# Mutations in a minibinder against precorrin-2 dehydrogenase

The target is precorrin-2 dehydrogenase from Lachnospiraceae.

Target sequence: MGYFPLYTDIRHFRILMVGGGAIALRRLKTLQMFHEHITVISPSVCKEIEDMVLEGFVTWISRSYVSGDLKNFDMVLAATDDREVNHIIFLEARREKIPVNISDCKEECSFYFPSVIKDGDIVIGVTSGGADHKKTKQTADRIRSLIWNQKD

Starting binder sequence: GSAREEARKLARETVRKARALKKEGETKSNRRAIIMLLQEFPYFVRENGLLDGYSKAERDEFYRAMKAILESDGDTDAQLEALLDRFLS

The predicted pose of the binder on its target:
């Protein structure tokens, strides 16, 4: 049946990112177009995420995820390299009825994280529901190129 | 307000601490501690809504300027005071 596209106002969401690597960074860059602050839990983070801490976009809690960390968050993204940690976050998010994106398991996601194109007030999300990441990226790039060509 | 005065004091303390830590040299474990310490200022500013009267672009400008001051090797006292006067008066 596929995934129905929704546009959600996240400006007041308390968002938790678990993970500090390349996937977490890509998610944070996209979220930065729509939000001003995200909490990151990870023992370590890449340099670009450290820069986001100094810029006030990220508050970094330098440790591993522990049970109960979802308390007081409205949305969670799990992007660790540990399948077991990601699965635990899924189980806890489901129990607490918190929307969750799990980077390494589409079946555990309650929402997909799309490729996002933002042109002023226009927002376009592109996703295959995890079926074909390459086609999703190619399609998003074609749309970006079309928008650029209309801006003579 | 007194929250704006606290923020200005915290900004000066943060810059002072950043300079002191740079003189001691950076290691990987020291880098983590530095980041933990330096994030207290932007957290305080955000939690107290001290920039709510500005546009997102202006808030981004504030944080980028503050980050540049924290990363600078030079004397940035005048730059810091100008930034605080503009945004946290």
């Amino acid at each position: 049946m596929g995934y129905f596209p929704l546009y959600t106002d996240i400006r007041h969401f308390r968002i938790l990112m678990v993970g500090g690597g390349a996937i977490a960074l890509r998610r944070l860059k996209t979220l930065q177009m729509f939000h001003e602050h995200i909490t990151v839990i990870s023992p370590s983070v890449c340099k670009e995420i450290e820069d986001m801490v100094l810029e006030g976009f990220v508050t970094w809690i330098s440790r591993s995820y522990v049970s109960g960390d979802l308390k007081n968050f409205d949305m969670v993204l799990a992007a660790t390299d540990d399948r077991e940690v990601n699965h635990i976050i899924f189980l806890e998010a489901r129990r607490e009825k918190i929307p969750v994106n799990i980077s390494d398991c589409k079946e555990e996601c309650s929402f997909y994280f799309p490729s996002v194109i933002k042109d002023g007030d226009i927002v376009i999300g592109v996703t295959s529901g995890g079926a074909d990441h390459k086609k999703t990226k190619q399609t998003a790039d074609r749309i970006r190129s079309l928008i650029w060509n209309q801006k003579d | 307000g007194s929250a704006r005065e606290e923020a200005r004091k915290l900004a000066r303390e943060t810059v002072r601490k950043a300079r002191a830590l740079k003189k001691e040299g950076e290691t990987k474990s020291n880098r983590r501690a530095i980041i933990m310490l330096l994030q207290e200022f932007p957290y305080f500013v955000r939690e107290n809504g001290l920039l709510d009267g500005y546009s997102k672009a202006e808030r981004d400008e504030f944080y980028r300027a503050m980050k540049a001051i924290l990363e600078s090797d030079g004397d940035t006292d005048a730059q810091l005071e100008a930034l605080l006067d503009r945004f946290l008066s």

Every structure and binding outcome here is predicted by a computer model, not measured.

## Design 1: I35K

What happens when lysine replaces Ile35, on helix 2 of the starting binder?

Result: Predicted binding is greatly reduced, and the starting design remains the running best. Ile35 rests against the target's Glu50, Val53, Leu54 and Trp60, whereas with lysine the model finds no reliable placement for the binder. This patch is mostly hydrophobic, so burying a charge there probably costs more than nearby Glu50 can repay.

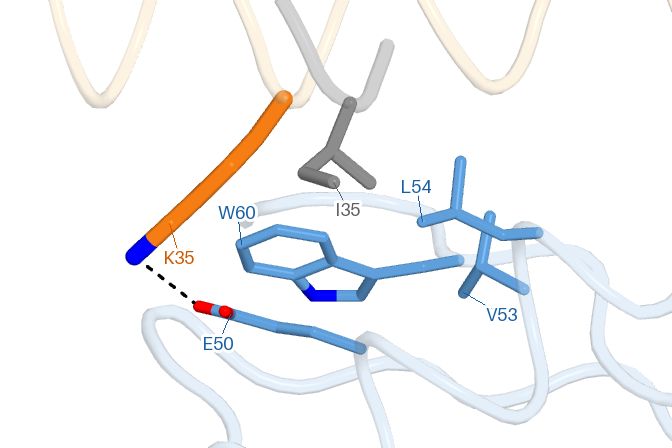
I35K beside target residues Glu50, Val53, Leu54 and Trp60, with the old side chain gray, the new one orange and the target's residues blue. The close-ups each come from a single predicted structure, whose polar contacts are dashed; some don't hold up in repeat predictions, and the text doesn't count them.

## Design 2: K67Y

How does tyrosine fare in place of the binder's Lys67, on helix 3?

Result: This design is less likely to bind, by the model, and is set aside. Lys67 lies against the target's Asp51, Leu54 and Glu55 and forms a salt bridge with Asp51. Tyrosine touches only Leu54, hydrogen bonding to its backbone. Elsewhere, binder residues Ile35, Lys56 and Tyr63 lose contact with the target's Leu54, Glu36 and Gly56, respectively, and the binder's Asp60 comes near the like charge of the target's Glu55. A positive side chain seems a better match for this acidic stretch.

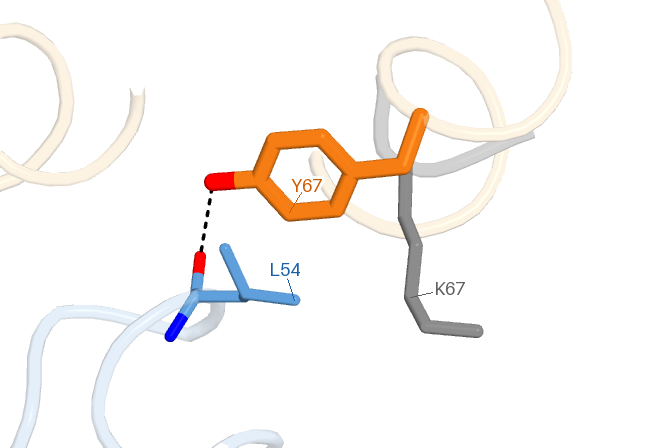
K67Y beside the target's Leu54, with the old binder laid onto the new pose.

## Design 3: Q39V

What follows from changing the binder's Gln39, on helix 2, to valine?

Result: Predicted binding falls sharply, so Gln39 stays. Glutamine touches the target's Val53 and hydrogen bonds to the backbone of Trp60, in a strand. The valine design yields no trustworthy complex. Short, branched and nonpolar, valine cannot make that bond and probably cannot span the gap.

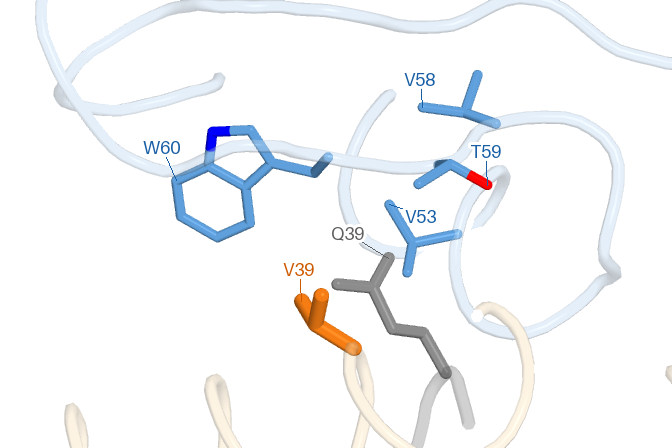
Q39V with the target's Val53, Val58, Thr59 and Trp60.

## Design 4: R59K

Does it matter whether binder position 59, on helix 3, holds arginine or lysine?

Result: Predicted binding is essentially unchanged, and the running best keeps Arg59. Both side chains form a salt bridge with Glu36 in a target loop, which suggests that the charge matters more here than the group carrying it.

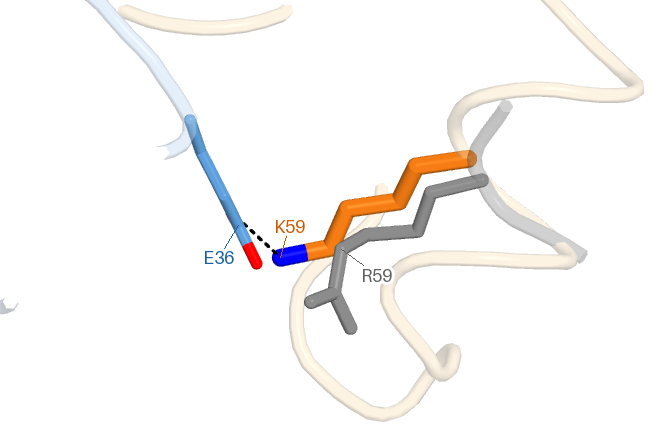
R59K next to the target's Glu36.

## Design 5: R46T

What is the effect of threonine in place of Arg46, on the binder's helix 2?

Result: By the model, the design is far less likely to bind, and the mutation is dropped. Arg46 lies against His37 in a target loop and hydrogen bonds to it. With threonine, no dependable binding arrangement emerges, perhaps because the side chain is too short to reach the histidine.

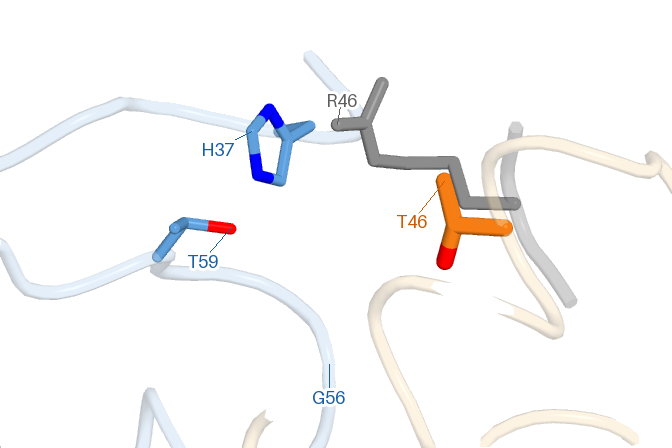
R46T with the target's His37, Gly56 and Thr59.

## Design 6: Q39M

How does methionine compare with glutamine at binder position 39?

Result: Predicted binding is reduced, and the start is still the running best. Methionine keeps the contact with the target's Val53 and also leans on Thr59 and Trp60, but the hydrogen bond to the Trp60 backbone is gone. Taken with the larger loss for valine, this suggests that length helps and that the polar amide adds something packing cannot replace.

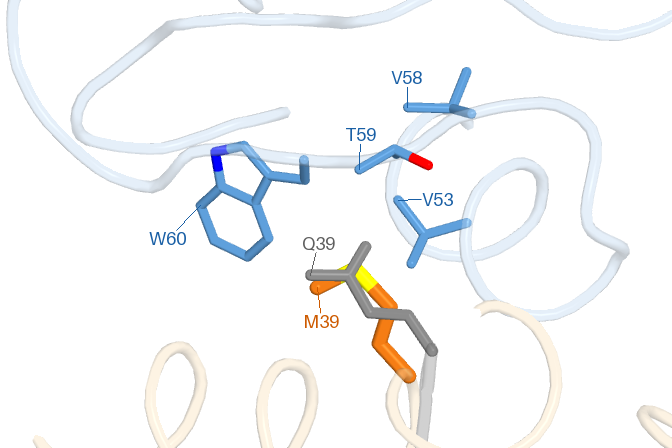
Q39M among the target's Val53, Val58, Thr59 and Trp60.

## Design 7: K56R

What happens when the binder's Lys56, on helix 3, becomes arginine?

Result: Predicted binding is improved, making K56R the running best. Lysine only rests against the target's Glu36. Arginine keeps that contact and adds hydrogen bonds to the backbone of the target's Gln32 and His35, while the binder's Arg31 gains packing against the target's Glu50. Since the charge is the same, the gain plausibly comes from arginine's broad guanidinium group, which can donate several hydrogen bonds at once.

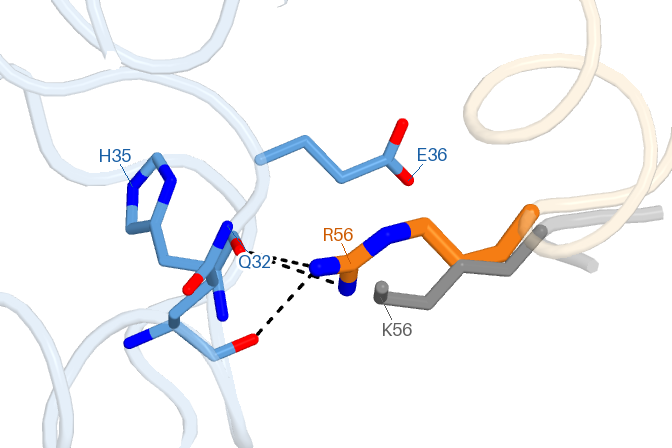
K56R beside the target's Gln32, His35 and Glu36.

## Design 8: R56P

What does proline do at that same binder position?

Result: The model makes binding much less likely, and Arg56 is retained. Arginine's contacts with the target's Gln32, His35 and Glu36 give way to a complex too uncertain to interpret. Proline cannot donate those hydrogen bonds, and its ring may also distort the local backbone.

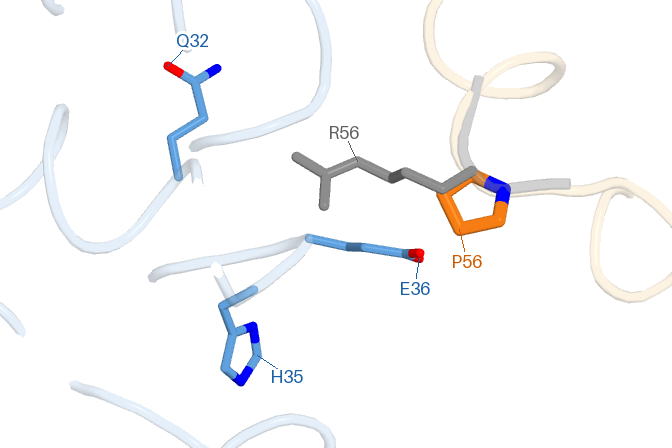
R56P with the target's Gln32, His35 and Glu36.

## Design 9: R59I

How does the running best respond to isoleucine in place of its Arg59?

Result: There is a large drop in predicted binding, so Arg59 stays. Isoleucine cannot form arginine's salt bridge to the target's Glu36, and the model no longer places the binder with confidence. Because lysine was tolerated, loss of the positive charge is a likely cause, though shorter reach may contribute.

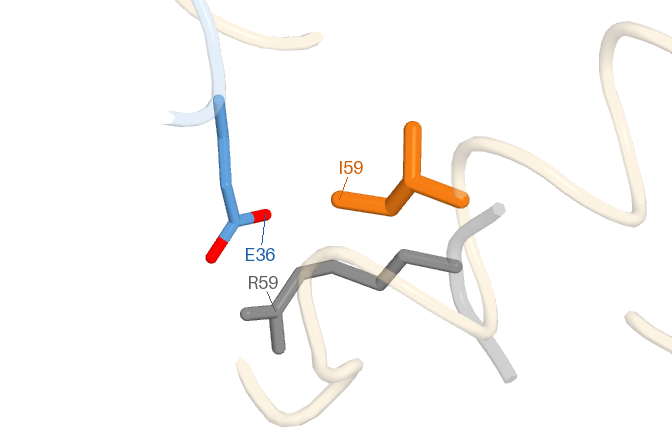
R59I near the target's Glu36, with the variant laid onto the earlier design's pose.

## Design 10: Y63E

What comes of exchanging the binder's Tyr63, on helix 3, for glutamate?

Result: Predicted binding is greatly reduced, and the running best stands. Tyrosine lies over the target's Glu55 and Gly56, while the glutamate design has no reliable docked position. The mutation removes a broad aromatic surface and would put a negative charge near Glu55; either could explain the loss.

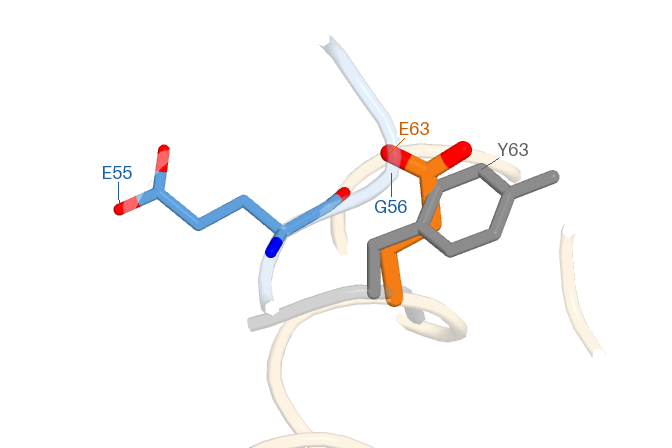
Y63E beside the target's Glu55 and Gly56.

## Design 11: P42N

What happens when asparagine replaces Pro42, within the binder's helix 2?

Result: This design is more likely to bind, by the model, and the running best becomes K56R+P42N. Proline only grazes the target's Val53 and Gly56, whereas asparagine settles against Gly56. Removing a proline from within the helix may also let its neighbours sit more favorably.

Several other contacts shift. Binder Gln39 gains packing with target Thr59, binder Arg46 a hydrogen bond to target His37, and binder Lys67 a salt bridge with target Glu55. Meanwhile, the binder's Arg31 and Ile35 stop packing against the target's Glu50 and Trp60, respectively, and Arg46 loses a hydrogen bond to the target's Gly56 backbone. No single contact clearly accounts for the gain.

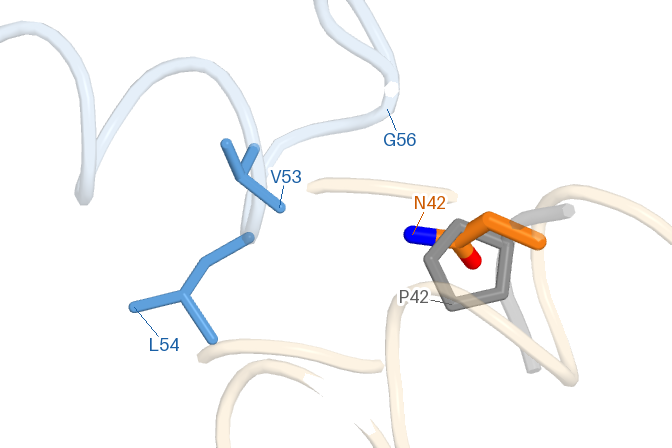
P42N with the target's Val53, Leu54 and Gly56.

## Design 12: I35N

How does asparagine fare in place of the binder's Ile35?

Result: Predicted binding drops steeply, and Ile35 is kept. In the running best, isoleucine nestles against the target's Glu50, Val53 and Leu54. With asparagine, the model reaches no convincing complex. A neutral polar residue thus fares as poorly as lysine did, pointing to a need for hydrophobic packing here.

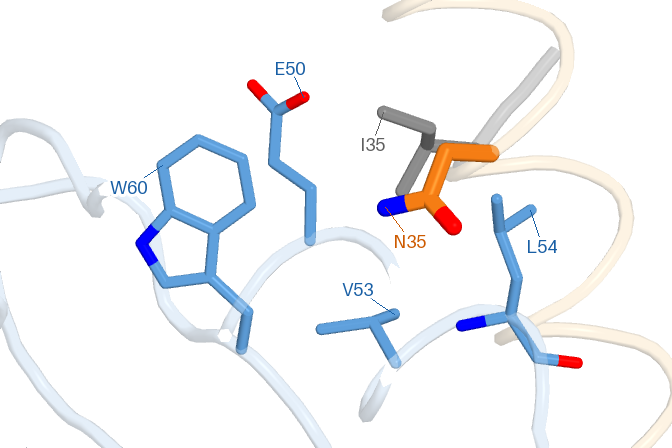
I35N near the target's Glu50, Val53, Leu54 and Trp60, with the variant laid onto the earlier design's pose.

## Design 13: R46H

What is the effect of histidine at the binder's Arg46?

Result: The design is about as likely to bind as the running best, by the model, and Arg46 stays. Arginine at this stage hydrogen bonds to the target's His37 and Thr59 and rests against His37. Histidine retains only the packing. Given the large loss with threonine, reaching and covering His37 appears to matter more than those hydrogen bonds.

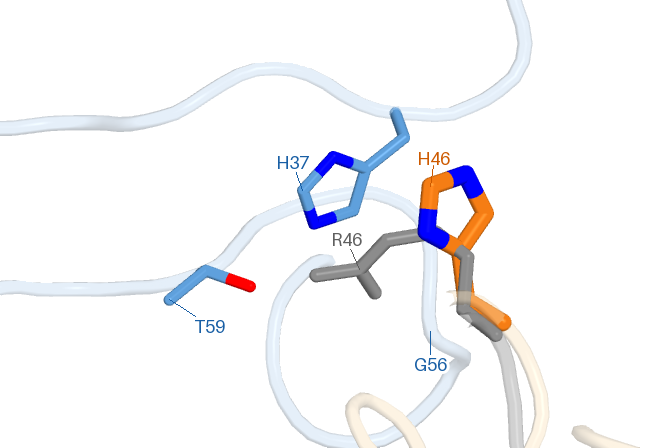
R46H beside the target's His37, Gly56 and Thr59.

## Design 14: Y43D

What follows when the binder's Tyr43, on helix 2, becomes aspartate?

Result: Predicted binding improves, and K56R+P42N+Y43D is now the running best. Tyrosine has no consistent contact with the target. Aspartate both touches the target's Thr59 and hydrogen bonds to it. A compact carboxylate is a good acceptor for a threonine hydroxyl, which may explain the benefit.

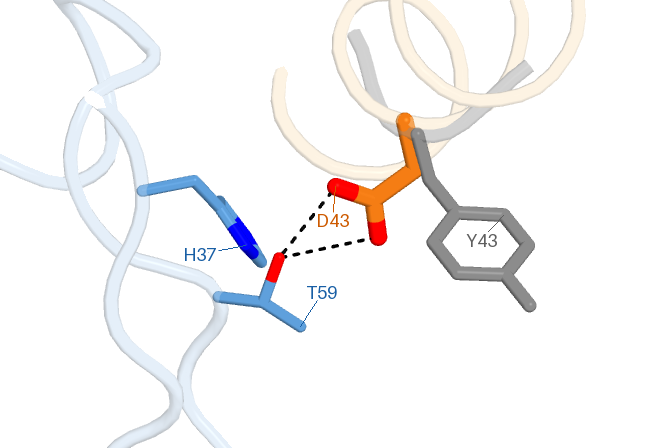
Y43D with the target's His37 and Thr59.

## Design 15: D43T

How does threonine compare with aspartate at binder position 43?

Result: Predicted binding is little changed, and Asp43 is retained. Threonine only brushes the target's Thr59 and lacks aspartate's hydrogen bond, so that bond alone is unlikely to explain the gain over tyrosine. A small polar residue may simply suit this position better than a bulky ring; the contacts do not settle it.

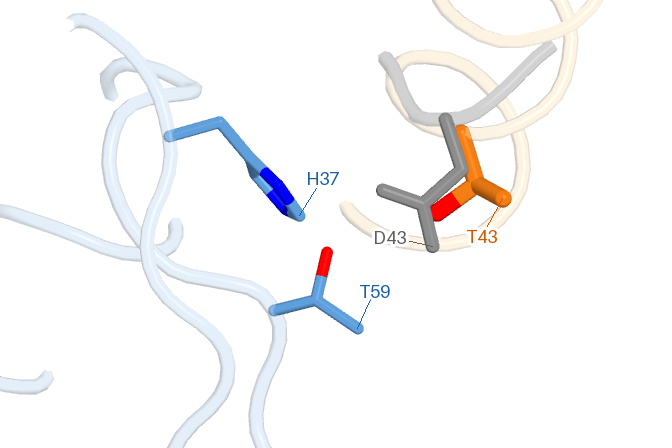
D43T beside the target's His37 and Thr59.

## The final design: P42N+Y43D+K56R

The best design overall carries three mutations and is, by the model, far more likely to bind than the start.

Final binder sequence: GSAREEARKLARETVRKARALKKEGETKSNRRAIIMLLQEFNDFVRENGLLDGYSRAERDEFYRAMKAILESDGDTDAQLEALLDRFLS

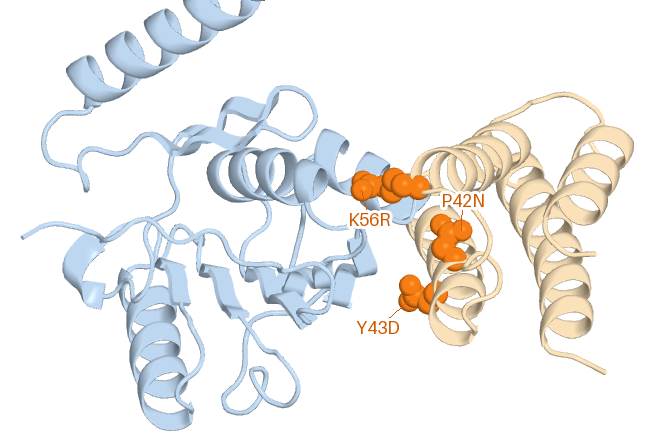
The whole final complex, with the target pale blue, the binder pale orange and the side chains that differ from the start as orange spheres.

## What this target wants from a binder

On binder helix 2, the predictions favor a hydrophobic residue such as Ile35 against the target's Val53 and Leu54, and Gln39 to bond with the target's Trp60 backbone. Position 46 appears to need enough reach to cover the target's His37, which arginine and histidine both provide. Asparagine is preferred to proline at 42, and a small polar residue, aspartate or threonine, suits 43.

On binder helix 3, they favor positive side chains facing the target's acidic residues: arginine or lysine at 59 for Glu36, and lysine at 67 for Asp51 and Glu55. Arginine is preferred at 56, where it bonds to the target backbone at Gln32 and His35, and Tyr63 covers the target's Glu55 and Gly56. Binder residues Arg31, Arg32, Met36, Leu38 and Arg64 also contact the target in the final model, but their importance is untested.

The predictions argue against polar or charged residues at 35, nonpolar replacements at 39, a short side chain such as threonine at 46, proline at 56, an acid at 63, and giving up the positive charge at 59 or 67.